# Side-chain variants of a nanobody against the RNA-binding protein KhpA

The surface covered by the starting nanobody was a largely nonpolar, helical face of KhpA, rich in valine, alanine and leucine and bordered by the N-terminal tail. This RNA-binding protein came from an unclassified member of the Acidobacteriota.

Target sequence: MAELQSEGEGGHPLRAVIEVVVRALVDHPDDVRVTESERRGVRVFELRTAPGDMGKIIGRQGRTAAALRTLLAVAAEHQGRRAQLDIKD

Starting nanobody: EVQLVESGGGLVQPGRSLTLSCAASGFTIRNYVMGWYRQAPGKQRELVAAIFEPVTLVADSVKGRFTISRDNAKNSIYLQMNSLRPEDTALYYCAAVVGVRLRYYWGQGTQVTVSS

Predicted complex (target, then binder):
């Protein structure tokens, strides 16, 4: 099982993947909020940021968001889980 | 043309180290999830490590021994393999990983053999 190499904080490892990346990308890391739910056996992570940071999360042609979703999927698959990232304004 | 070229494999004794390199061409690795996978004879290809800065993912079996890194200026990723064991013997593949259904673009692989 692959594990995140950043320092643990007692939270869900998949949540940490999202939080570490997103806080590194945005201008307002303290406004980053990740909430977690589950639907039909899929973990759903809902991401909210400061309004001016959305472009940094999406990236040119959506490439940054796509890569973040891919990283989450790699981490989830290694744990035998399914996960989805939902980016909210 | 997208190309991934691995190098640095070889035959080494248990306890020794190797560094694998993967040079990418035809695309810029900065915005992609990159990874190292390995396959031993008769086994499924398995994740060793993946990177999308600042996050790395490392398989439990190699945690504390292997470290993935990337150099965007050289368009390359690396795998530092320390304290090698016979069970690390495998063909090691560089990959670019795309999409939530995990489509892979593979290199040709570099062989690592750990034996006395």
């Amino acid at each position: 099982m692959a594990e995140l190499q950043s320092e643990g904080e007692g939270g869900h490892p998949l949540r940490a993947v999202i939080e570490v990346v997103v806080r590194a990308l945005v201008d307002h890391p303290d406004d980053v909020r990740v909430t977690e739910s589950e639907r039909r056996g899929v973990r759903v992570f809902e991401l909210r940021t400061a309004p001016g940071d959305m472009g940094k999360i999406i990236g040119r042609q959506g490439r940054t968001a796509a890569a973040l979703r891919t990283l989450l999927a790699v981490a989830a698959e290694h744990q035998g889980r399914r996960a989805q990232l939902d980016i909210k304004d | 043309e997208v190309q991934l070229v691995e190098s640095g494999g070889g035959l080494v004794q248990p306890g020794r180290s190797l560094t694998l390199s993967c040079a990418a061409s035809g695309f810029t690795i900065r915005n992609y999830v990159m990874g190292w996978y390995r396959q031993a004879p008769g086994k499924q290809r398995e994740l060793v490590a993946a990177i999308f800065e600042p996050v790395t993912l490392v398989a439990d079996s190699v945690k504390g021994r292997f470290t993935i890194s990337r150099d965007n200026a050289k368009n390359s990723i690396y795998l530092q393999m320390n304290s090698l064991r016979p069970e690390d013997t495998a063909l090691y593949y560089c990959a670019a990983v795309v999409g939530v259904r995990l489509r892979y673009y593979w290199g040709q692989g570099t062989q690592v053999t750990v034996s006395s």

All structures and binding effects were computed from a model's assessment of the interface, and none was measured. Numbering ran sequentially along each chain, without an antibody scheme.

The binder's CDR2 laid Phe52, Pro54, Val55 and Leu57 across a patch that included target Val20, Val21 and Leu71. Its CDR3 covered the helix from target Arg69 to Glu77. Each step edited the binder and was compared with the running best, initially the starting design.

## Step 1: Lys32 and Lys102

Lysine in place of both Tyr32 and Leu102 was predicted to be very damaging. Tyr32 in CDR1 had only grazed target Arg63, whereas Leu102 in CDR3 had rested on target Ala73, Val74 and Glu77. The variant could not be placed reliably. A charge may have suited that partly nonpolar patch poorly, despite the nearby glutamate, but the edits were not separated.

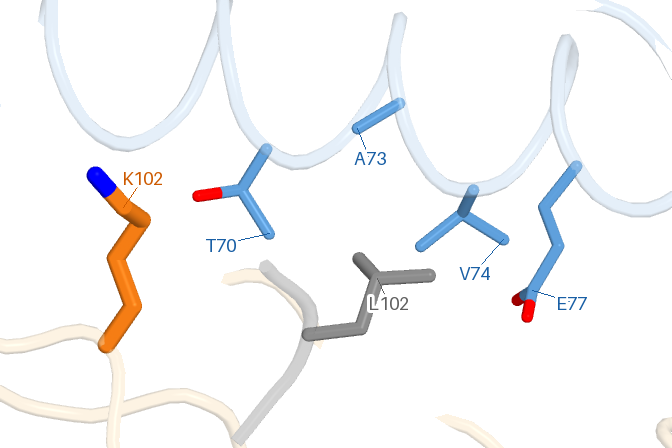
Lysine (orange) in place of Leu102 (gray), overlaid on the earlier pose, with target Thr70, Ala73, Val74 and Glu77 in blue. Each close-up shows one of several predicted models, with close polar atoms joined by dashes; the text counts only contacts that most of the models share.

## Step 2: Tyr58 and Ile97

With tyrosine in place of Val58 and isoleucine in place of Val97, predicted affinity was about unchanged. Position 58 in CDR2 traded packing against target Gln5 for glancing contact with target Glu3 and His78. In CDR3, Ile97 kept valine's contacts with target Thr70 and Val74, plausibly because both side chains are β-branched. Neither edit was kept.

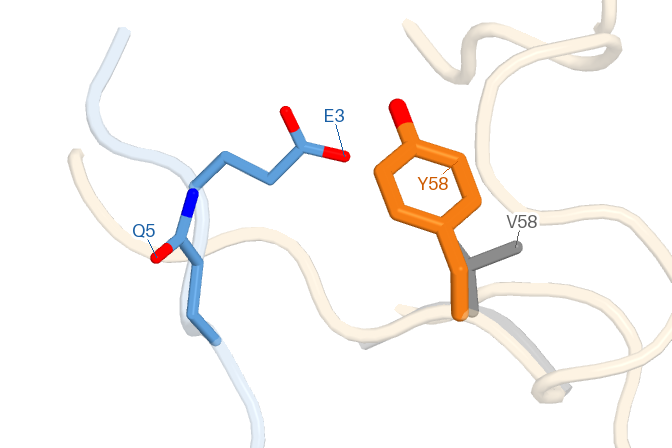
Tyrosine in place of Val58, with target Glu3 and Gln5.

## Step 3: Trp52 and Ile58

A variant with tryptophan in place of Phe52 and isoleucine in place of Val58 was predicted to bind much more weakly. Phe52 had sat among target Val21, Ala67 and Leu71, and Val58 against target Gln5. No dependable pose emerged, perhaps because the larger indole did not fit between the helices.

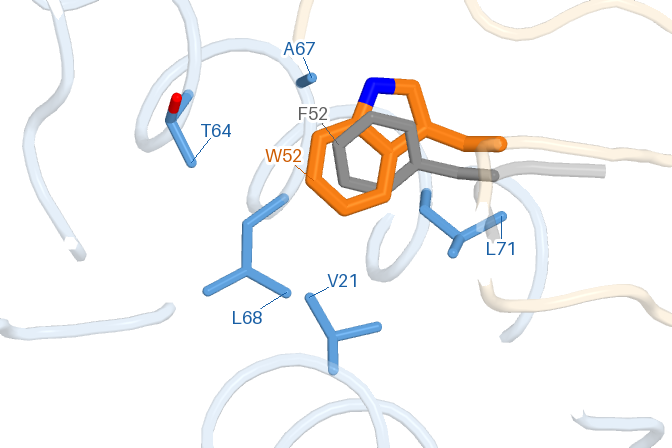
Tryptophan in place of Phe52, with target Val21, Ala67, Leu68 and Leu71.

## Step 4: Ile33 and Ser98

Isoleucine in place of Val33, with serine in place of Val98, gave far lower predicted affinity. Val33 in CDR1 had contacted target Ala67, Thr70 and Leu71, while Val98 in CDR3 had only brushed that threonine. The new arrangement was uncertain; crowding at 33 and a looser CDR3 were both possible causes.

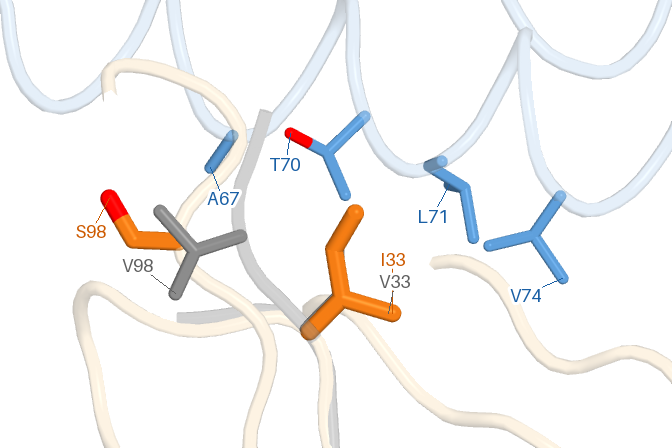
Isoleucine in place of Val33 and serine in place of Val98, overlaid on the earlier pose, with target Ala67, Thr70 and Leu71.

## Step 5: Ile57 and Tyr58

Isoleucine in place of Leu57 and tyrosine in place of Val58 lowered predicted affinity. Leu57 had reached target Leu4, Leu71, Val74 and Ala75, and Val58 target Gln5, but their replacements could not be located with confidence. Since Tyr58 had been tolerated in step 2, altered branching at 57 was the likelier cause.

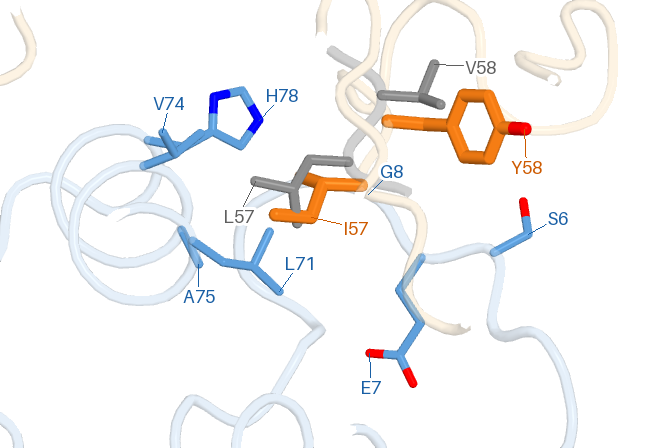
Isoleucine in place of Leu57 and tyrosine in place of Val58, with target Ser6, Leu71, Val74 and His78.

## Step 6: Leu59 and Leu97

Leucine in place of both Ala59 and Val97 was predicted to be strongly damaging. Ala59 in CDR2 had skimmed target His78, and Val97 had lain against target Thr70 and Val74. No reliable complex was obtained. Position 97 may have needed β-branching, or position 59 may have lacked room.

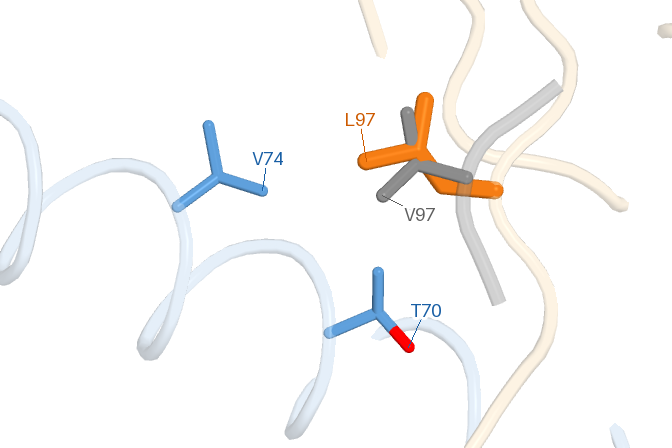
Leucine in place of Val97, with target Thr70 and Val74.

## Step 7: Ile52 and Trp57

With isoleucine in place of Phe52 and tryptophan in place of Leu57, binding was predicted to be much weaker. Both original residues had met target Leu71 and its nonpolar neighbours. Shrinking one while enlarging the other probably spoiled that fit, although the pose was too uncertain to show how.

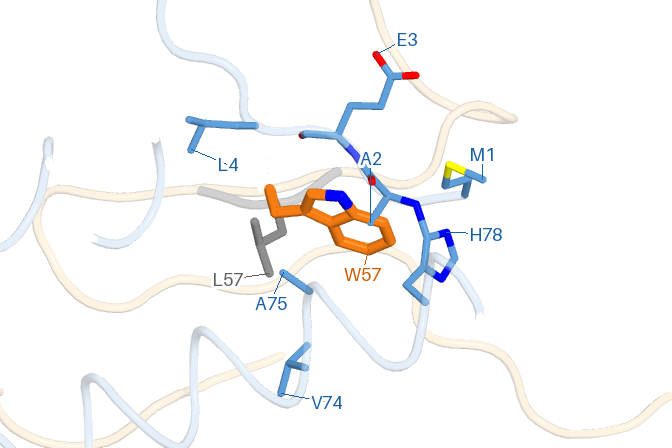
Tryptophan in place of Leu57, overlaid on the earlier pose, with target Leu4, Val74, Ala75 and His78.

## Step 8: Trp52 and Phe102

Tryptophan in place of Phe52 and phenylalanine in place of Leu102 sharply lowered predicted affinity. The former contacts, around target Leu71 and Val74 respectively, gave way to an ill-defined interface. Both replacements were hydrophobic but larger, suggesting that size mattered at one or both sites.

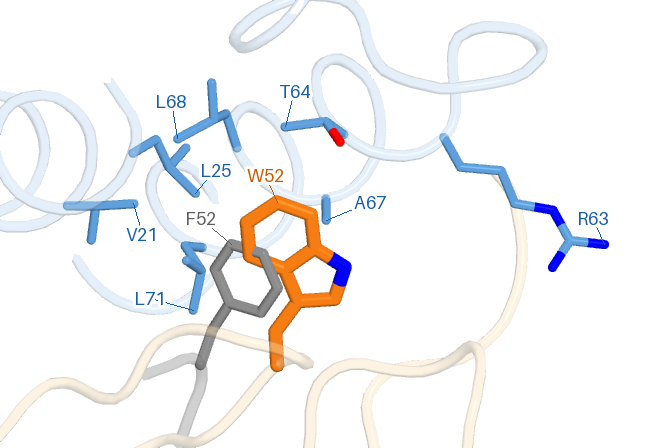
Tryptophan in place of Phe52, with target Val21, Leu25, Ala67 and Leu71.

## Step 9: Tyr97 and Met102

The design carrying tyrosine in place of Val97 and methionine in place of Leu102 was predicted to bind far more weakly. The two original side chains had shared target Val74, and the variant found no convincing pose. A ring may have been too bulky at 97, or methionine too flexible at 102.

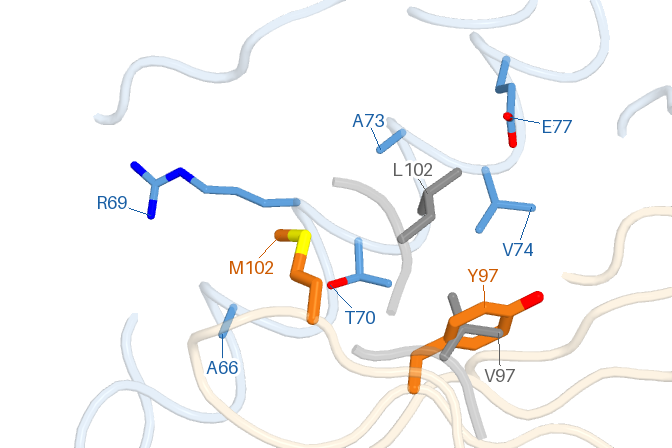
Tyrosine in place of Val97 and methionine in place of Leu102, overlaid on the earlier pose, with target Thr70, Ala73 and Val74.

## Step 10: Trp33 and Ile100

Tryptophan in place of Val33, alongside isoleucine in place of Val100, was predicted to be highly damaging. Val33 had faced target Ala67, Thr70 and Leu71, and Val100 in CDR3 had leaned on target Arg69. New contacts could not be assigned, but an indole plausibly needed more space than the helix left.

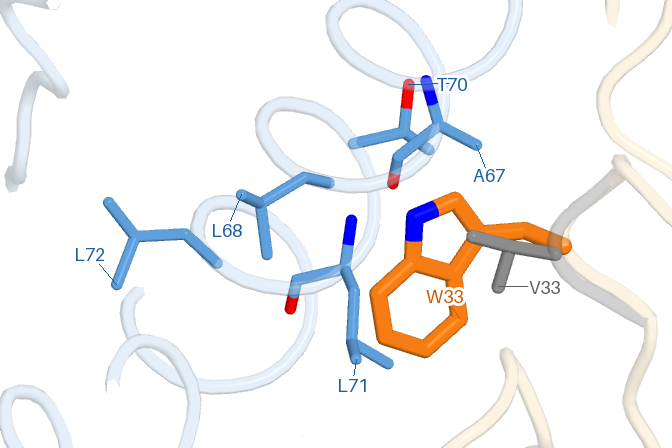
Tryptophan in place of Val33, overlaid on the earlier pose, with target Ala67, Thr70 and Leu71.

## Step 11: Leu58 and Ile102

Leucine in place of Val58 and isoleucine in place of Leu102 left predicted affinity much lower. The originals had touched target Gln5 and the patch around target Ala73, respectively, while the variant had no trustworthy placement. Both edits preserved aliphatic character, which pointed to shape as the difficulty.

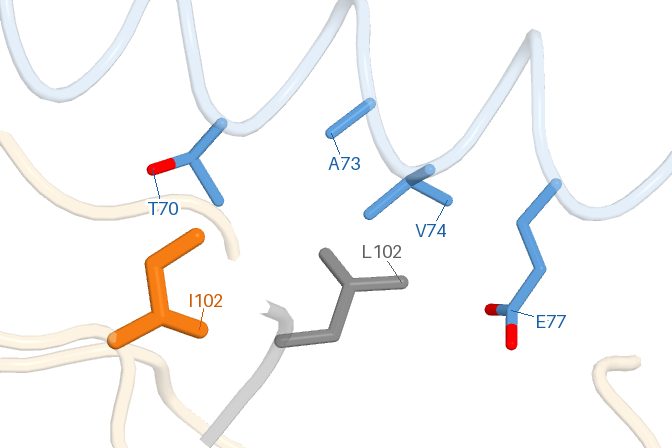
Isoleucine in place of Leu102, overlaid on the earlier pose, with target Ala73, Val74 and Glu77.

## Step 12: Val54 and Tyr103

With valine in place of Pro54 and tyrosine in place of Arg103, the nanobody was predicted to bind much more tightly. Pro54 had rested on target Val20, Val21 and Ala24, whereas Val54 formed a backbone-to-backbone hydrogen bond with target Ala2. Binder Thr56 gained similar bonds to target Ala2 and Leu4, and binder Glu53 reached target Leu25, although binder Val33 lost target Ala67.

Proline lacks an amide hydrogen and restricts the backbone, so its removal plausibly let CDR2 pair with the target's tail like a β-strand. Position 103 in CDR3 made no persistent target contact before or after, but an indirect contribution could not be excluded. Both edits entered the running best.

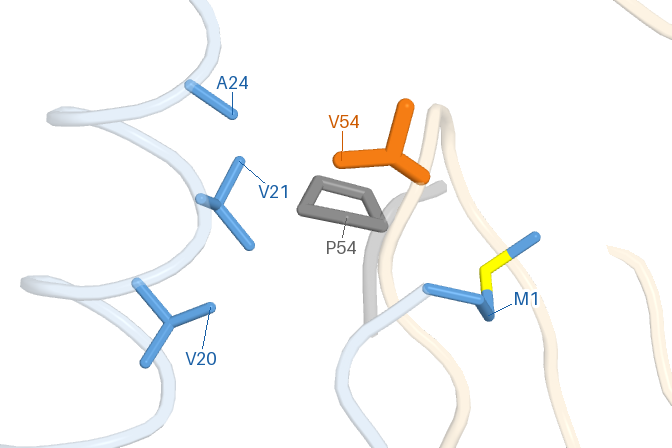
Valine in place of Pro54, with target Met1, Val20, Val21 and Ala24.

## Step 13: Val29 and Leu53

Valine in place of Ile29 and leucine in place of Glu53 were together predicted to be advantageous. Position 29 in CDR1 had no lasting target contact in either form. Leu53 met target Leu25, as glutamate had, and a nonpolar side chain probably suited that partner better than a carboxylate, though it was not tested alone. This variant became the running best.

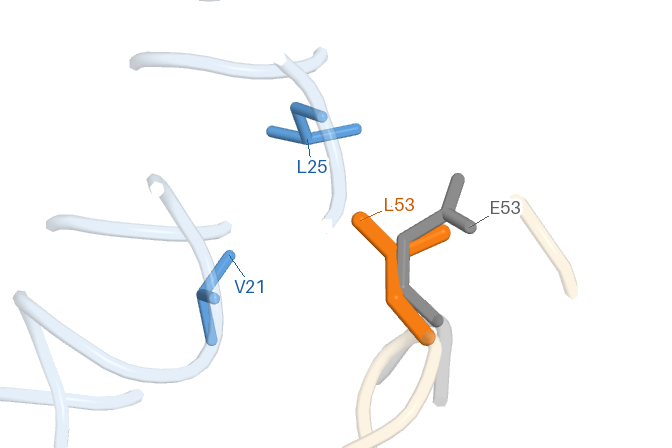
Leucine in place of Glu53, with target Val21 and Leu25.

## Step 14: Val53 and Tyr58

Valine in place of Leu53 and tyrosine in place of Val58 made predicted affinity far lower. Val53 kept target Leu25 and added target Val21. In the running best, Val58 had contacted target Glu3 and made a backbone hydrogen bond to target Ser6; Tyr58 merely grazed target His78. Binder Thr56 also lost its bond to target Leu4. Tyrosine, tolerated in step 2, may have become disruptive once CDR2 paired with the tail, although Val53 could have shared the blame.

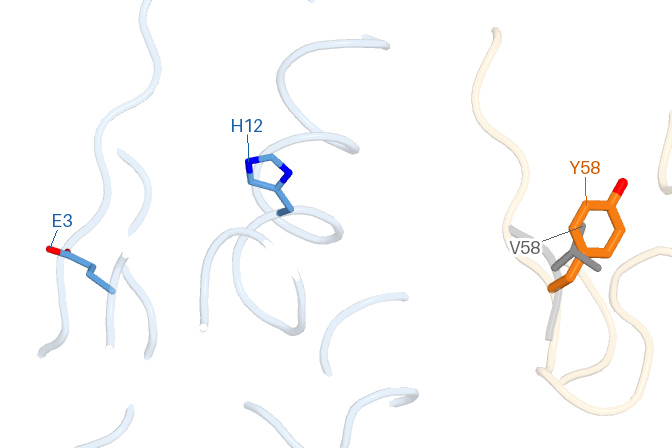
Tyrosine in place of Val58, with target Glu3 and His12.

## Step 15: Ser52 and Ile56

Serine in place of Phe52, with isoleucine in place of Thr56, was predicted to be severely damaging. Phe52 had nestled among target Val21, Ala67, Leu68 and Leu71, while Thr56 had touched target Met1 and bonded to the tail's backbone. No reliable pose remained, and a small polar serine probably left the hydrophobic site unfilled.

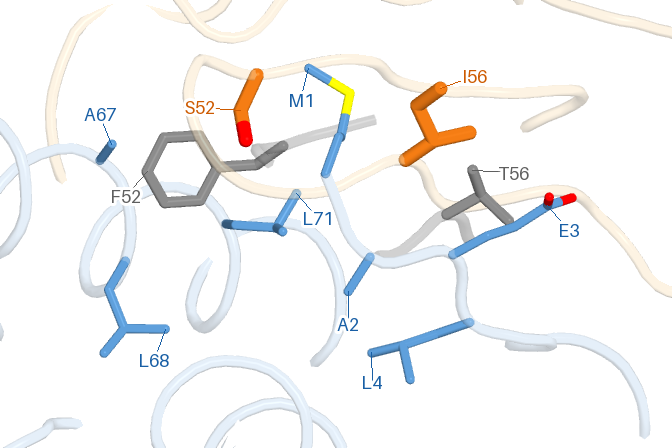
Serine in place of Phe52 and isoleucine in place of Thr56, with target Met1, Leu4, Leu68 and Leu71.

## Step 16: Ile52 and Met102

A variant with isoleucine in place of Phe52 and methionine in place of Leu102 was predicted to bind much more weakly. The earlier packing, around target Leu71 and Val74 respectively, could not be confidently recovered. Each edit had already appeared in a different unfavorable pair, so either could have been responsible.

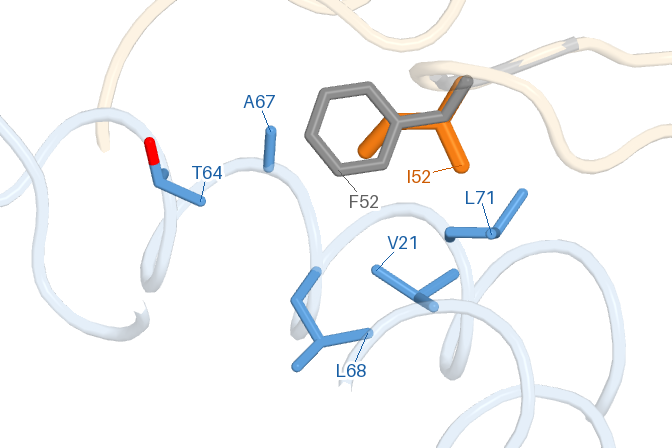
Isoleucine in place of Phe52, overlaid on the earlier pose, with target Val21, Ala67, Leu68 and Leu71.

## Step 17: Ser56 and Phe102

With serine in place of Thr56 and phenylalanine in place of Leu102, predicted affinity fell steeply. Thr56 had lain along the target's tail and Leu102 on its helix, but the new interface was unresolved. Losing threonine's methyl group may have loosened the strand, or the ring may have fitted poorly over target Ala73.

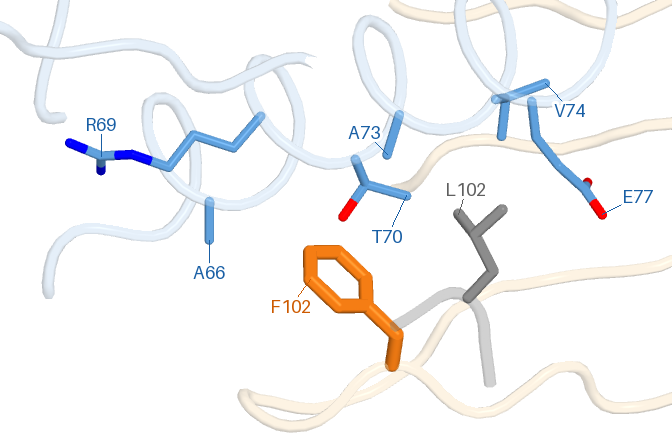
Phenylalanine in place of Leu102, overlaid on the earlier pose, with target Ala73, Val74 and Glu77.

## Step 18: Val32 and Tyr100

Valine in place of Tyr32 and tyrosine in place of Val100 were predicted to weaken binding greatly. Tyr32 had made no steady contact, Val100 had packed only against target Arg69, and the variant's placement was doubtful. These sparse contacts did not explain so large an effect.

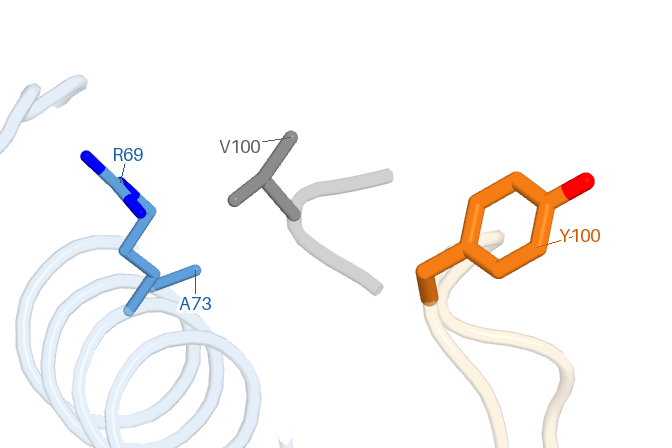
Tyrosine in place of Val100, overlaid on the earlier pose, with target Arg69 and Ala73.

## The design with Val29, Leu53, Val54 and Tyr103

The best design overall came from step 13 and carried the edits of steps 12 and 13. Its interface was modelled with confidence, and it was predicted to bind much more tightly than the starting nanobody.

Final sequence: EVQLVESGGGLVQPGRSLTLSCAASGFTVRNYVMGWYRQAPGKQRELVAAIFLVVTLVADSVKGRFTISRDNAKNSIYLQMNSLRPEDTALYYCAAVVGVRLYYYWGQGTQVTVSS

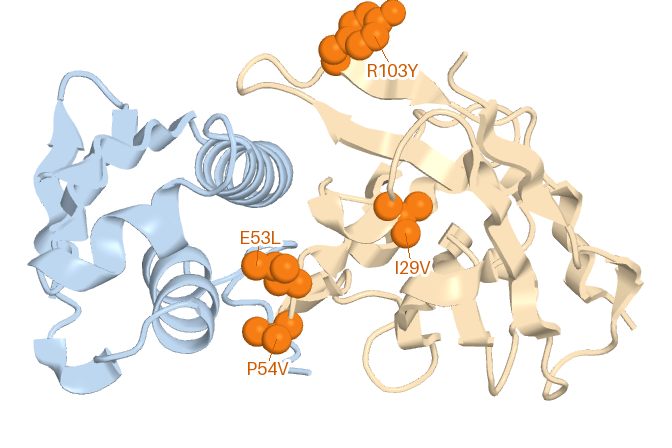
The final complex, with the target pale blue, the binder pale orange and the side chains that differ from the start as orange spheres.

## What the predictions favored

The predictions favored closely fitted nonpolar side chains on the target's helices. Binder Phe52, Val55, Leu57 and Val33 converged on target Leu71, while binder Val97, Leu102 and framework Leu47 covered target Val74. The preferred designs kept a phenyl ring at 52, leucine at 57 and 102, and valine at 33 and 100. Position 97 accepted valine or isoleucine.

They also favored a CDR2 able to hydrogen-bond along the target's N-terminal tail, with β-branched Val54, Thr56 and Val58, and with nonpolar Leu53 facing target Leu25. They argued against proline at 54, tyrosine at 58 once the tail was paired, added bulk at 33, large rings at 97, and the replacements tried at 52, 56, 57 and 102, even conservative ones. Because every edit came in a pair, these single-position preferences remained inferences.